The target is the ribonuclease VapC.

Target sequence: MTSIILDASALLAMLRDEPGGDKVADVLIDSHMCVVNLAEVTGHFVHNDMPPREVDAMLHPLPVTFVAADAELARVAGHLRAATSEAGLSLGDRFCLALAMREGWPAWTADRQWASVAAKIGVDVVVIR

Starting nanobody, numbered sequentially along the chain: QVQLQESGGGLVQPGGSLRLSCAASGFKFEYYAMGWVRQAPGEGREWVSAINRAGDLTYYADSVKGRFTIARDNVKNTLYLLMDSLKSDDTAVYYCARTVYVTPRSVDEIKYWGQGTQVTVSS

Computed backbone of the complex, before any changes:
């Protein structure tokens, strides 16, 4: 199984039963996610009135490897701003892409805009829907 | 493809018990919250109970608290509803549903339902 980097939108698609979510579920055991993107997923459910205890119980046992963000990863994410901001990618998106660049693994997303930047930055991007 | 198949419904006298089962296939059952929704004749669907993926957080509608127990078996990919002390008001079609939330939300947010199993409580 090939390791992958999950964007917040991809994990949300699985958790929320959105199109493409079943593809994410199939590879979840081989997936990795930067903790910045974990914060985005957590915040999504809290913003939508899920009690924090329920959010944690949903996310903690998932077989996703959560990867801490260090200063080097943050610098790379910052370097990506010029190539990605016109396509509307957020800071969290750039952390996901930075992790994918560091590991040499494909980044998985539900956001079609990522396809337009993949060639510019040398990251394999899988758009799940 | 997601499949949810309910069973265990039937005719029972008031005060009786039934156990509903829902066999799940076509998805990673252990990754999702699950629940039971019922629809009485001529009425809308309403949440009965829900359970998170690990089985350690549950919800019950006030009308069934203390009488119904939800459980899941993640090895067998099966959801259960043990219904005790049944009343005529419990008569409905009971649907198994895959859900995101254990805390109740609109039933309109649910994408995956079973075909339902009829529970009839009559003297």
């Amino acid at each position: 199984m090939t390791s992958i980097i999950l964007d917040a939108s991809a994990l949300l698609a699985m958790l929320r039963d959105e199109p493409g979510g079943d593809k994410v579920a199939d590879v979840l055991i081989d997936s990795h996610m930067c903790v910045v993107n974990l914060a985005e997923v957590t915040g999504h459910f809290v913003h939508n009135d899920m009690p924090p205890r329920e959010v944690d119980a949903m996310l903690h046992p998932l077989p996703v490897t959560f990867v801490a963000a260090d200063a080097e990863l943050a610098r790379v994410a910052g370097h990506l701003r010029a190539a990605t901001s016109e396509a509307g990618l957020s800071l969290g998106d750039r952390f996901c892409l930075a992790l994918a660049m560091r590991e040499g693994w494909p980044a998985w997303t539900a956001d079609r805009q990522w396809a337009s930047v993949a060639a510019k930055i040398g990251v394999d991007v899988v758009v799940i829907r | 493809q997601v499949q949810l198949q309910e069973s265990g419904g039937g005719l029972v006298q008031p005060g009786g018990s039934l156990r509903l089962s829902c066999a799940a296939s076509g998805f990673k059952f252990e990754y999702y919250a699950m629940g039971w929704v019922r629809q009485a004749p001529g009425e809308g669907r309403e949440w009965v109970s829900a359970i998170n993926r690990a089985g350690d957080l549950t919800y019950y509608a006030d009308s069934v608290k203390g009488r119904f127990t939800i459980a899941r078996d993640n090895v067998k990919n099966t959801l259960y509803l043990l219904m005790d002390s049944l009343k005529s008001d419990d008569t409905a079609v009971y649907y198994c549903a895959r859900t995101v939330y254990v805390t109740p939300r609109s039933v309109d947010e649910i994408k995956y339902w079973g075909q339902g199993t009829q529970v009839t409580v009559s003297s």

All structures and effects on binding described here are computed predictions, and none has been tested by experiment.

The first variant changes the binder's Leu57 to Asn in CDR2 and Tyr101 to Thr in CDR3, and is predicted to impair binding relative to the starting design, which serves as the reference. Leu57 originally lies against target Glu54, and Tyr101 against target Phe45 and Met50. The variant cannot be placed reliably on VapC, but smaller polar side chains would plausibly cover these surfaces less well.

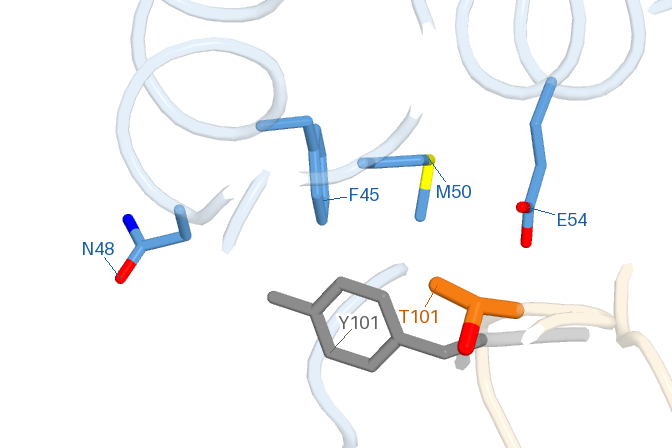
Tyr101 to Thr, overlaid on the reference pose near target Phe45 and Met50, with the old side chain gray, the new one orange and target residues blue. The close-ups each come from a single predicted structure, whose polar contacts are dashed; the description keeps to bonds found in a majority of the models.

Mutating Thr103 to Tyr and Lys111 to Tyr, both in CDR3, is predicted to impair binding. In the reference, Thr103 hydrogen-bonds to target Glu54 through backbone and side chain, while Lys111 bonds to the backbone of target Asp17. No dependable pose emerges, perhaps because bulky rings cannot reproduce the geometry of these bonds.

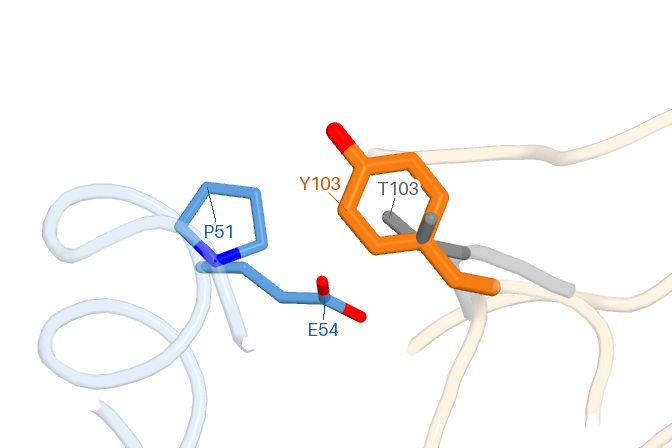
Thr103 to Tyr beside target Pro51 and Glu54.

Tyr32 to Leu in CDR1, together with Val102 to Ala in CDR3, is predicted to impair binding. Tyr32 rests on target Met14, and Val102 both touches target Glu54 and bonds to it through the backbone. Alanine retains that backbone group, so lost side-chain packing is a possible cause, although the new pose is uncertain.

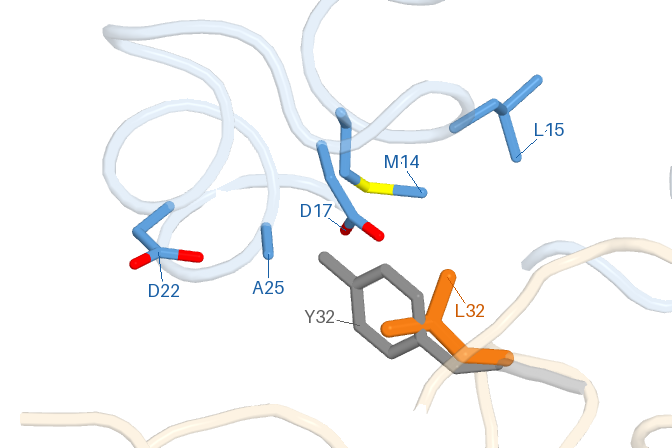
Tyr32 to Leu, overlaid on the reference pose near target Met14, Asp17 and Ala25.

A variant combining Tyr31 to His in CDR1 with Arg105 to Gly in CDR3 is predicted to impair binding. Tyr31 occupies a hydrophobic patch of target Met14, Ala25, Leu28 and Pro63, and Arg105 hydrogen-bonds to the backbone of target Asn48. The new contacts are unresolved, but histidine probably suits the patch less well, and glycine has no side chain to make the bond.

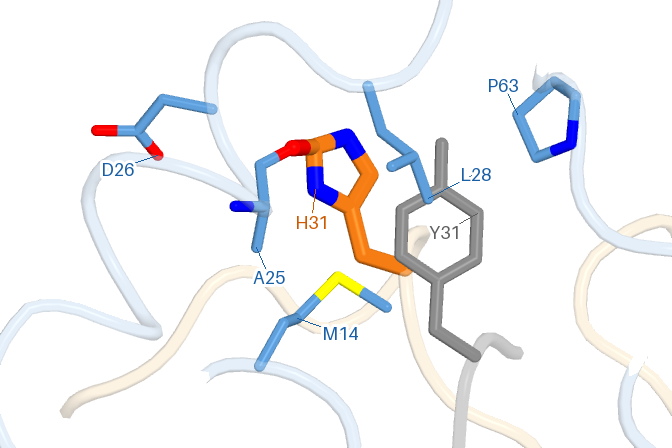
Tyr31 to His among target Met14, Ala25, Leu28 and Pro63.

Changing Tyr101 to His and Thr103 to Tyr is predicted to impair binding. These mutations alter both the ring that covers target Phe45 and Met50 and the small hydroxyl side chain that bonds to target Glu54. The variant has no trustworthy pose, and neither mutation can be singled out.

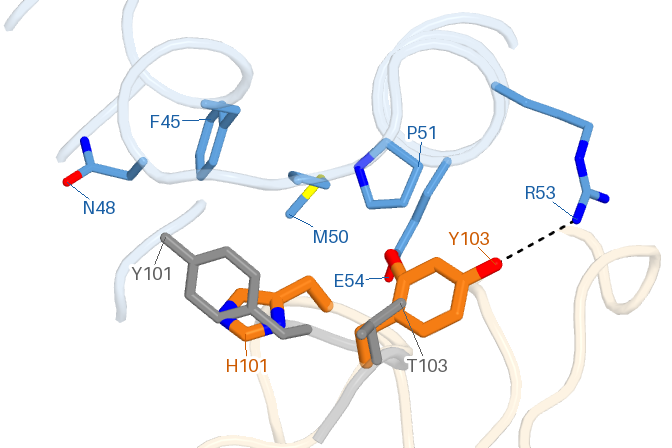
Tyr101 to His and Thr103 to Tyr near target Phe45, Met50 and Glu54.

The binder's Arg53 to Gly in CDR2, paired with Ser106 to Asp in CDR3, is predicted to improve binding greatly, and this variant becomes the reference. The arginine lies against target Pro61 and Leu62, whereas glycine makes no lasting contact, nor does either residue at 106. Binder Tyr31 now reaches target Leu62 and binder Ala54 meets target Pro61, while binder Val100 loses target Phe45. Removing a long, charged side chain may let its neighbors settle onto this nonpolar surface, though Asp106 could also contribute.

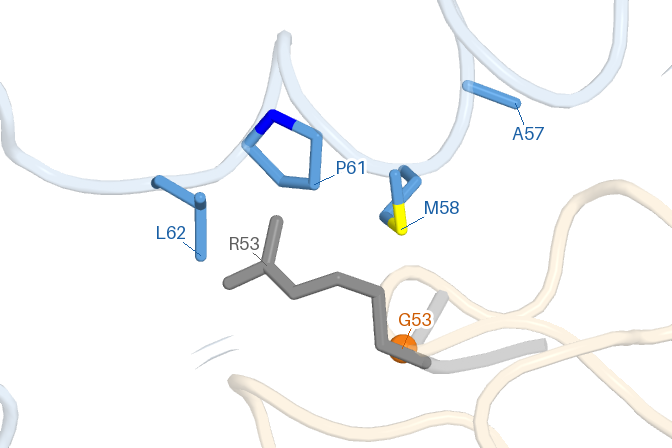
Binder Arg53 to Gly near target Ala57, Met58, Pro61 and Leu62.

In CDR3, Arg98 to His with Val102 to Asn is predicted to impair binding severely. Arg98 forms a salt bridge with target Asp17, and the Val102 backbone bonds to target Glu54. The variant's placement is unclear, but a shorter, mostly neutral histidine is unlikely to replace the ion pair.

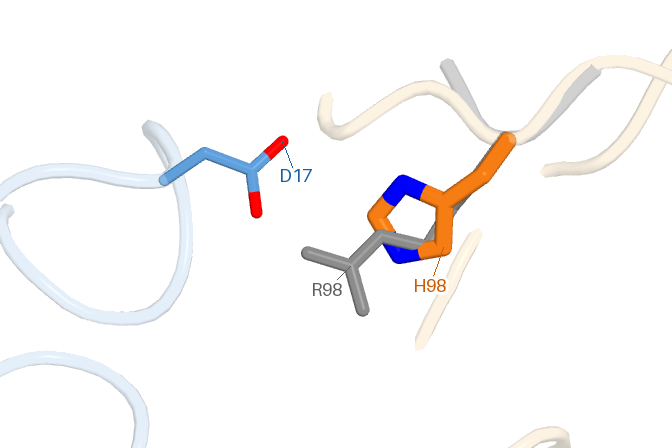
Arg98 to His, overlaid on the reference pose beside target Asp17.

Arg98 to Glu with Tyr101 to Met is predicted to impair binding by a wide margin. Glutamate would put a negative charge near target Asp17, and methionine replaces the ring on target Met50 with a flexible chain. Repulsion is a reasonable inference, although there is no reliable pose to support it.

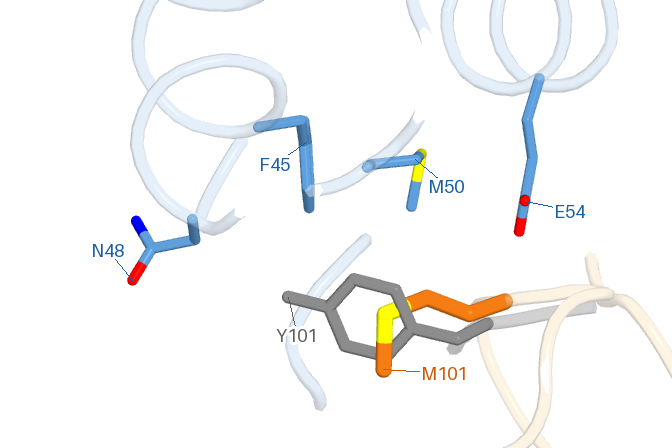
Tyr101 to Met, overlaid on the reference pose near target Phe45 and Met50.

The combination of Tyr32 to Ile and Arg98 to His is predicted to impair binding. Tyr32 only grazes target Met14, Asp17 and Ala25 in this reference, and isoleucine keeps just the light contact with Met14. His98 still touches target Asp17, but the salt bridge is gone. A new contact between binder Lys28 and target Ala25 apparently does not compensate.

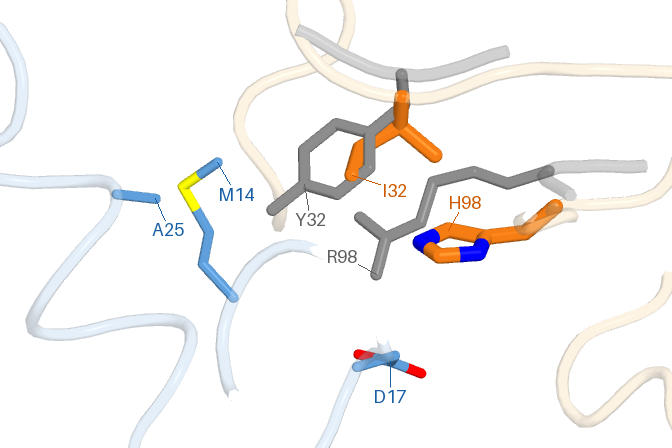
Tyr32 to Ile and Arg98 to His with target Met14, Asp17 and Ala25.

When Tyr32 to Asn accompanies Tyr101 to Pro, the pair is predicted to impair binding. Asn32 has no persistent target contact, and Pro101 merely brushes target Met50 and Glu54, whereas tyrosine sits against Met50. Proline offers less surface and also restricts the backbone, which may disturb CDR3.

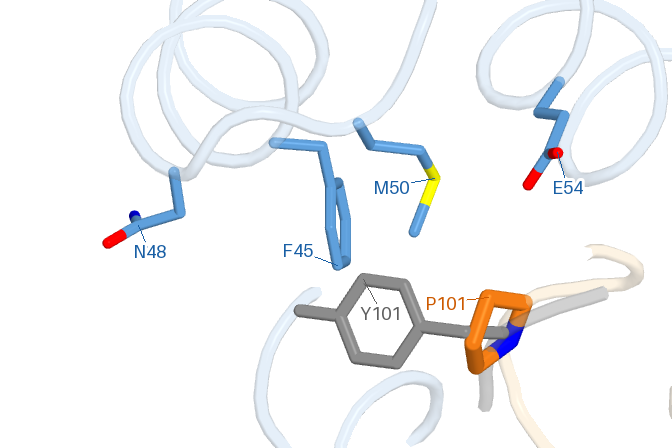
Tyr101 to Pro near target Phe45, Met50 and Glu54.

In CDR2, Ala54 to Ile with Asp56 to Trp is predicted to impair binding strongly. Ile54 keeps the contact with target Pro61, and Trp56 lies against target Arg53 and Ala57, where aspartate only skims Ala57. Binder Val100 also gains target Leu15. These added contacts do not explain the loss.

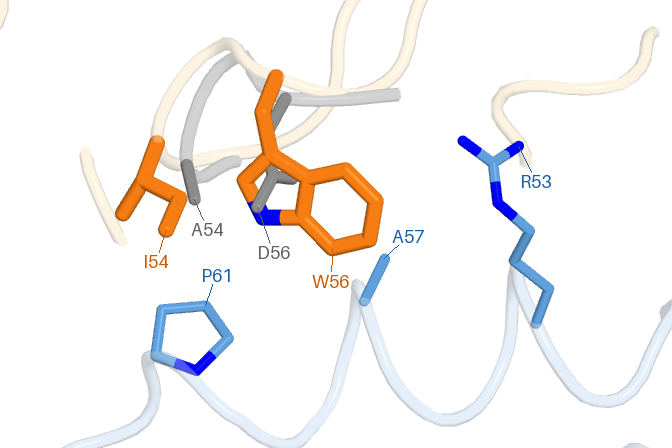
Ala54 to Ile and Asp56 to Trp with target Arg53, Ala57 and Pro61.

Lys28 to Thr in CDR1 and Glu109 to Asp in CDR3 leave predicted binding essentially unchanged and are not retained. Position 28 gives up a faint contact with target Ala25, and neither residue at 109 engages the target steadily. The bond from binder Arg105 to target Asn48 also disappears, suggesting that it is dispensable.

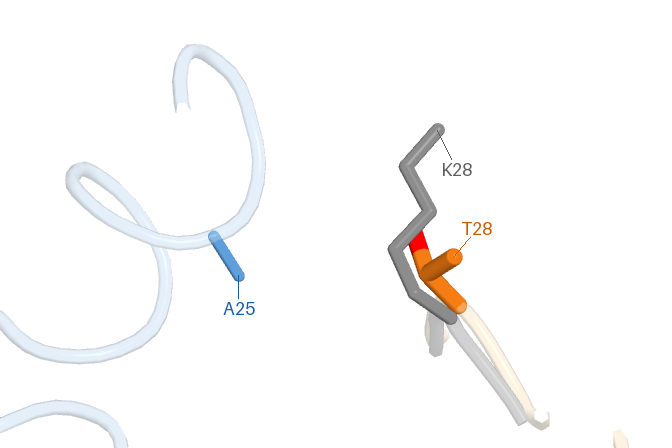
Lys28 to Thr beside target Ala25.

With Asn52 to Phe and Leu57 to Ile in CDR2, predicted binding stays about the same, and the reference is kept. Phe52 trades a hydrogen bond to the backbone of target Ala57 for packing against target Met50, Glu54, Ala57 and Met58. Ile57 keeps target Ala57 but exchanges target Glu54 for target Arg53. Meanwhile, binder Ala54 leaves target Pro61, and binder Val102 and Thr103 lose their backbone bonds to target Glu54. The gains and losses may cancel.

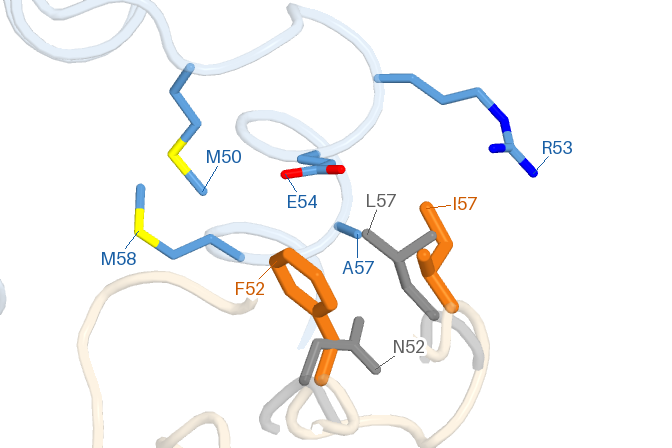
Asn52 to Phe and Leu57 to Ile with target Met50, Arg53, Glu54, Ala57 and Met58.

Mutating Leu57 to Phe and Tyr101 to Trp is predicted to improve binding, and both mutations enter the reference. Phe57 keeps target Glu54 and Ala57 and extends to target Arg53. Trp101 keeps target Met50 and adds target Asn48, while binder Val100 gains target Leu15. The larger aromatic surfaces probably cover this helical region more fully, although their separate contributions are unknown.

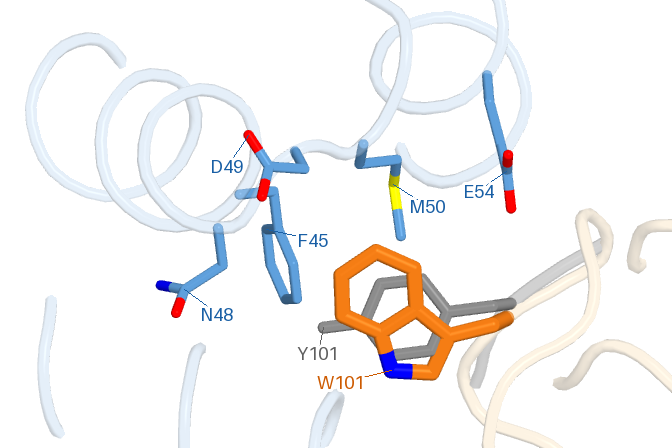
Tyr101 to Trp near target Phe45, Asn48, Asp49 and Met50.

Phe57 to Tyr, with Val100 to Gly in CDR3, is predicted to improve binding, making this variant the reference. Tyr57 touches the same target residues as phenylalanine. Gly100 gives up valine's contacts with target Leu15 and Arg16 and only lightly meets target Met58, while binder Trp101 and Arg105 both lose target Asn48. The contacts do not account for the gain, though glycine might allow CDR3 a more relaxed conformation.

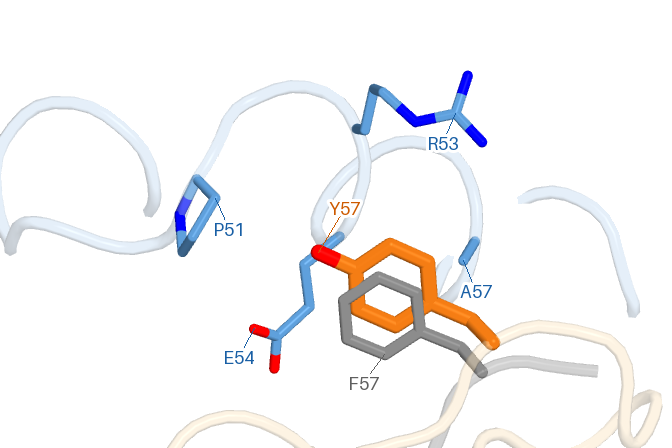
Phe57 to Tyr near target Pro51, Arg53, Glu54 and Ala57.

This last variant is the best overall and is predicted to bind far better than the starting nanobody. It carries Arg53 to Gly, Leu57 to Tyr, Val100 to Gly, Tyr101 to Trp and Ser106 to Asp, and its interface is modeled with confidence.

Final sequence: QVQLQESGGGLVQPGGSLRLSCAASGFKFEYYAMGWVRQAPGEGREWVSAINGAGDYTYYADSVKGRFTIARDNVKNTLYLLMDSLKSDDTAVYYCARTGWVTPRDVDEIKYWGQGTQVTVSS

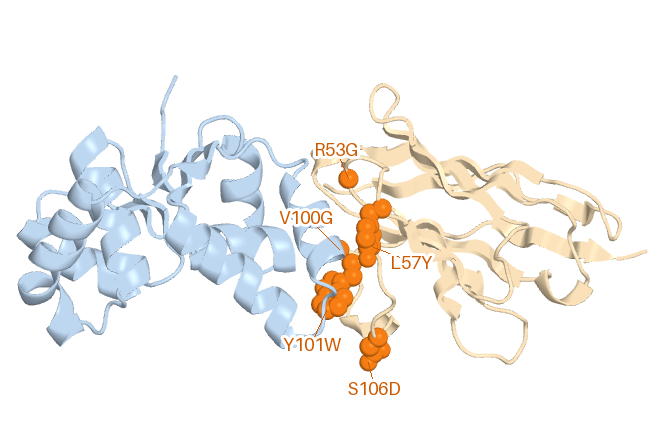
The final complex, with VapC pale blue, the binder pale orange and side chains that differ from the start as orange spheres.

Against VapC, the predictions favor aromatic side chains spread across the binder's loops: Tyr31 on the hydrophobic patch of target Met14, Leu28, Leu62 and Pro63, Tyr57 on target Arg53, Glu54 and Ala57, and Trp101 on target Asp49 and Met50. They also favor polar partners for the target's acidic residues. Binder Arg98 forms a salt bridge with Asp17 and Lys111 bonds to its backbone, while binder Val102 and Thr103 hydrogen-bond to Glu54. In CDR2, Asn52 bonds to the backbone of target Ala57, and Asp56 to target His60. Small residues appear to suit binder positions 53, 54 and 100.

The changes to avoid are removing or reversing the charge at binder position 98, shrinking the aromatic residues at 31, 32 or 101, placing tyrosine at 103, and enlarging 54 and 56 together. Because the mutations all come in pairs, each of these predicted preferences remains an inference.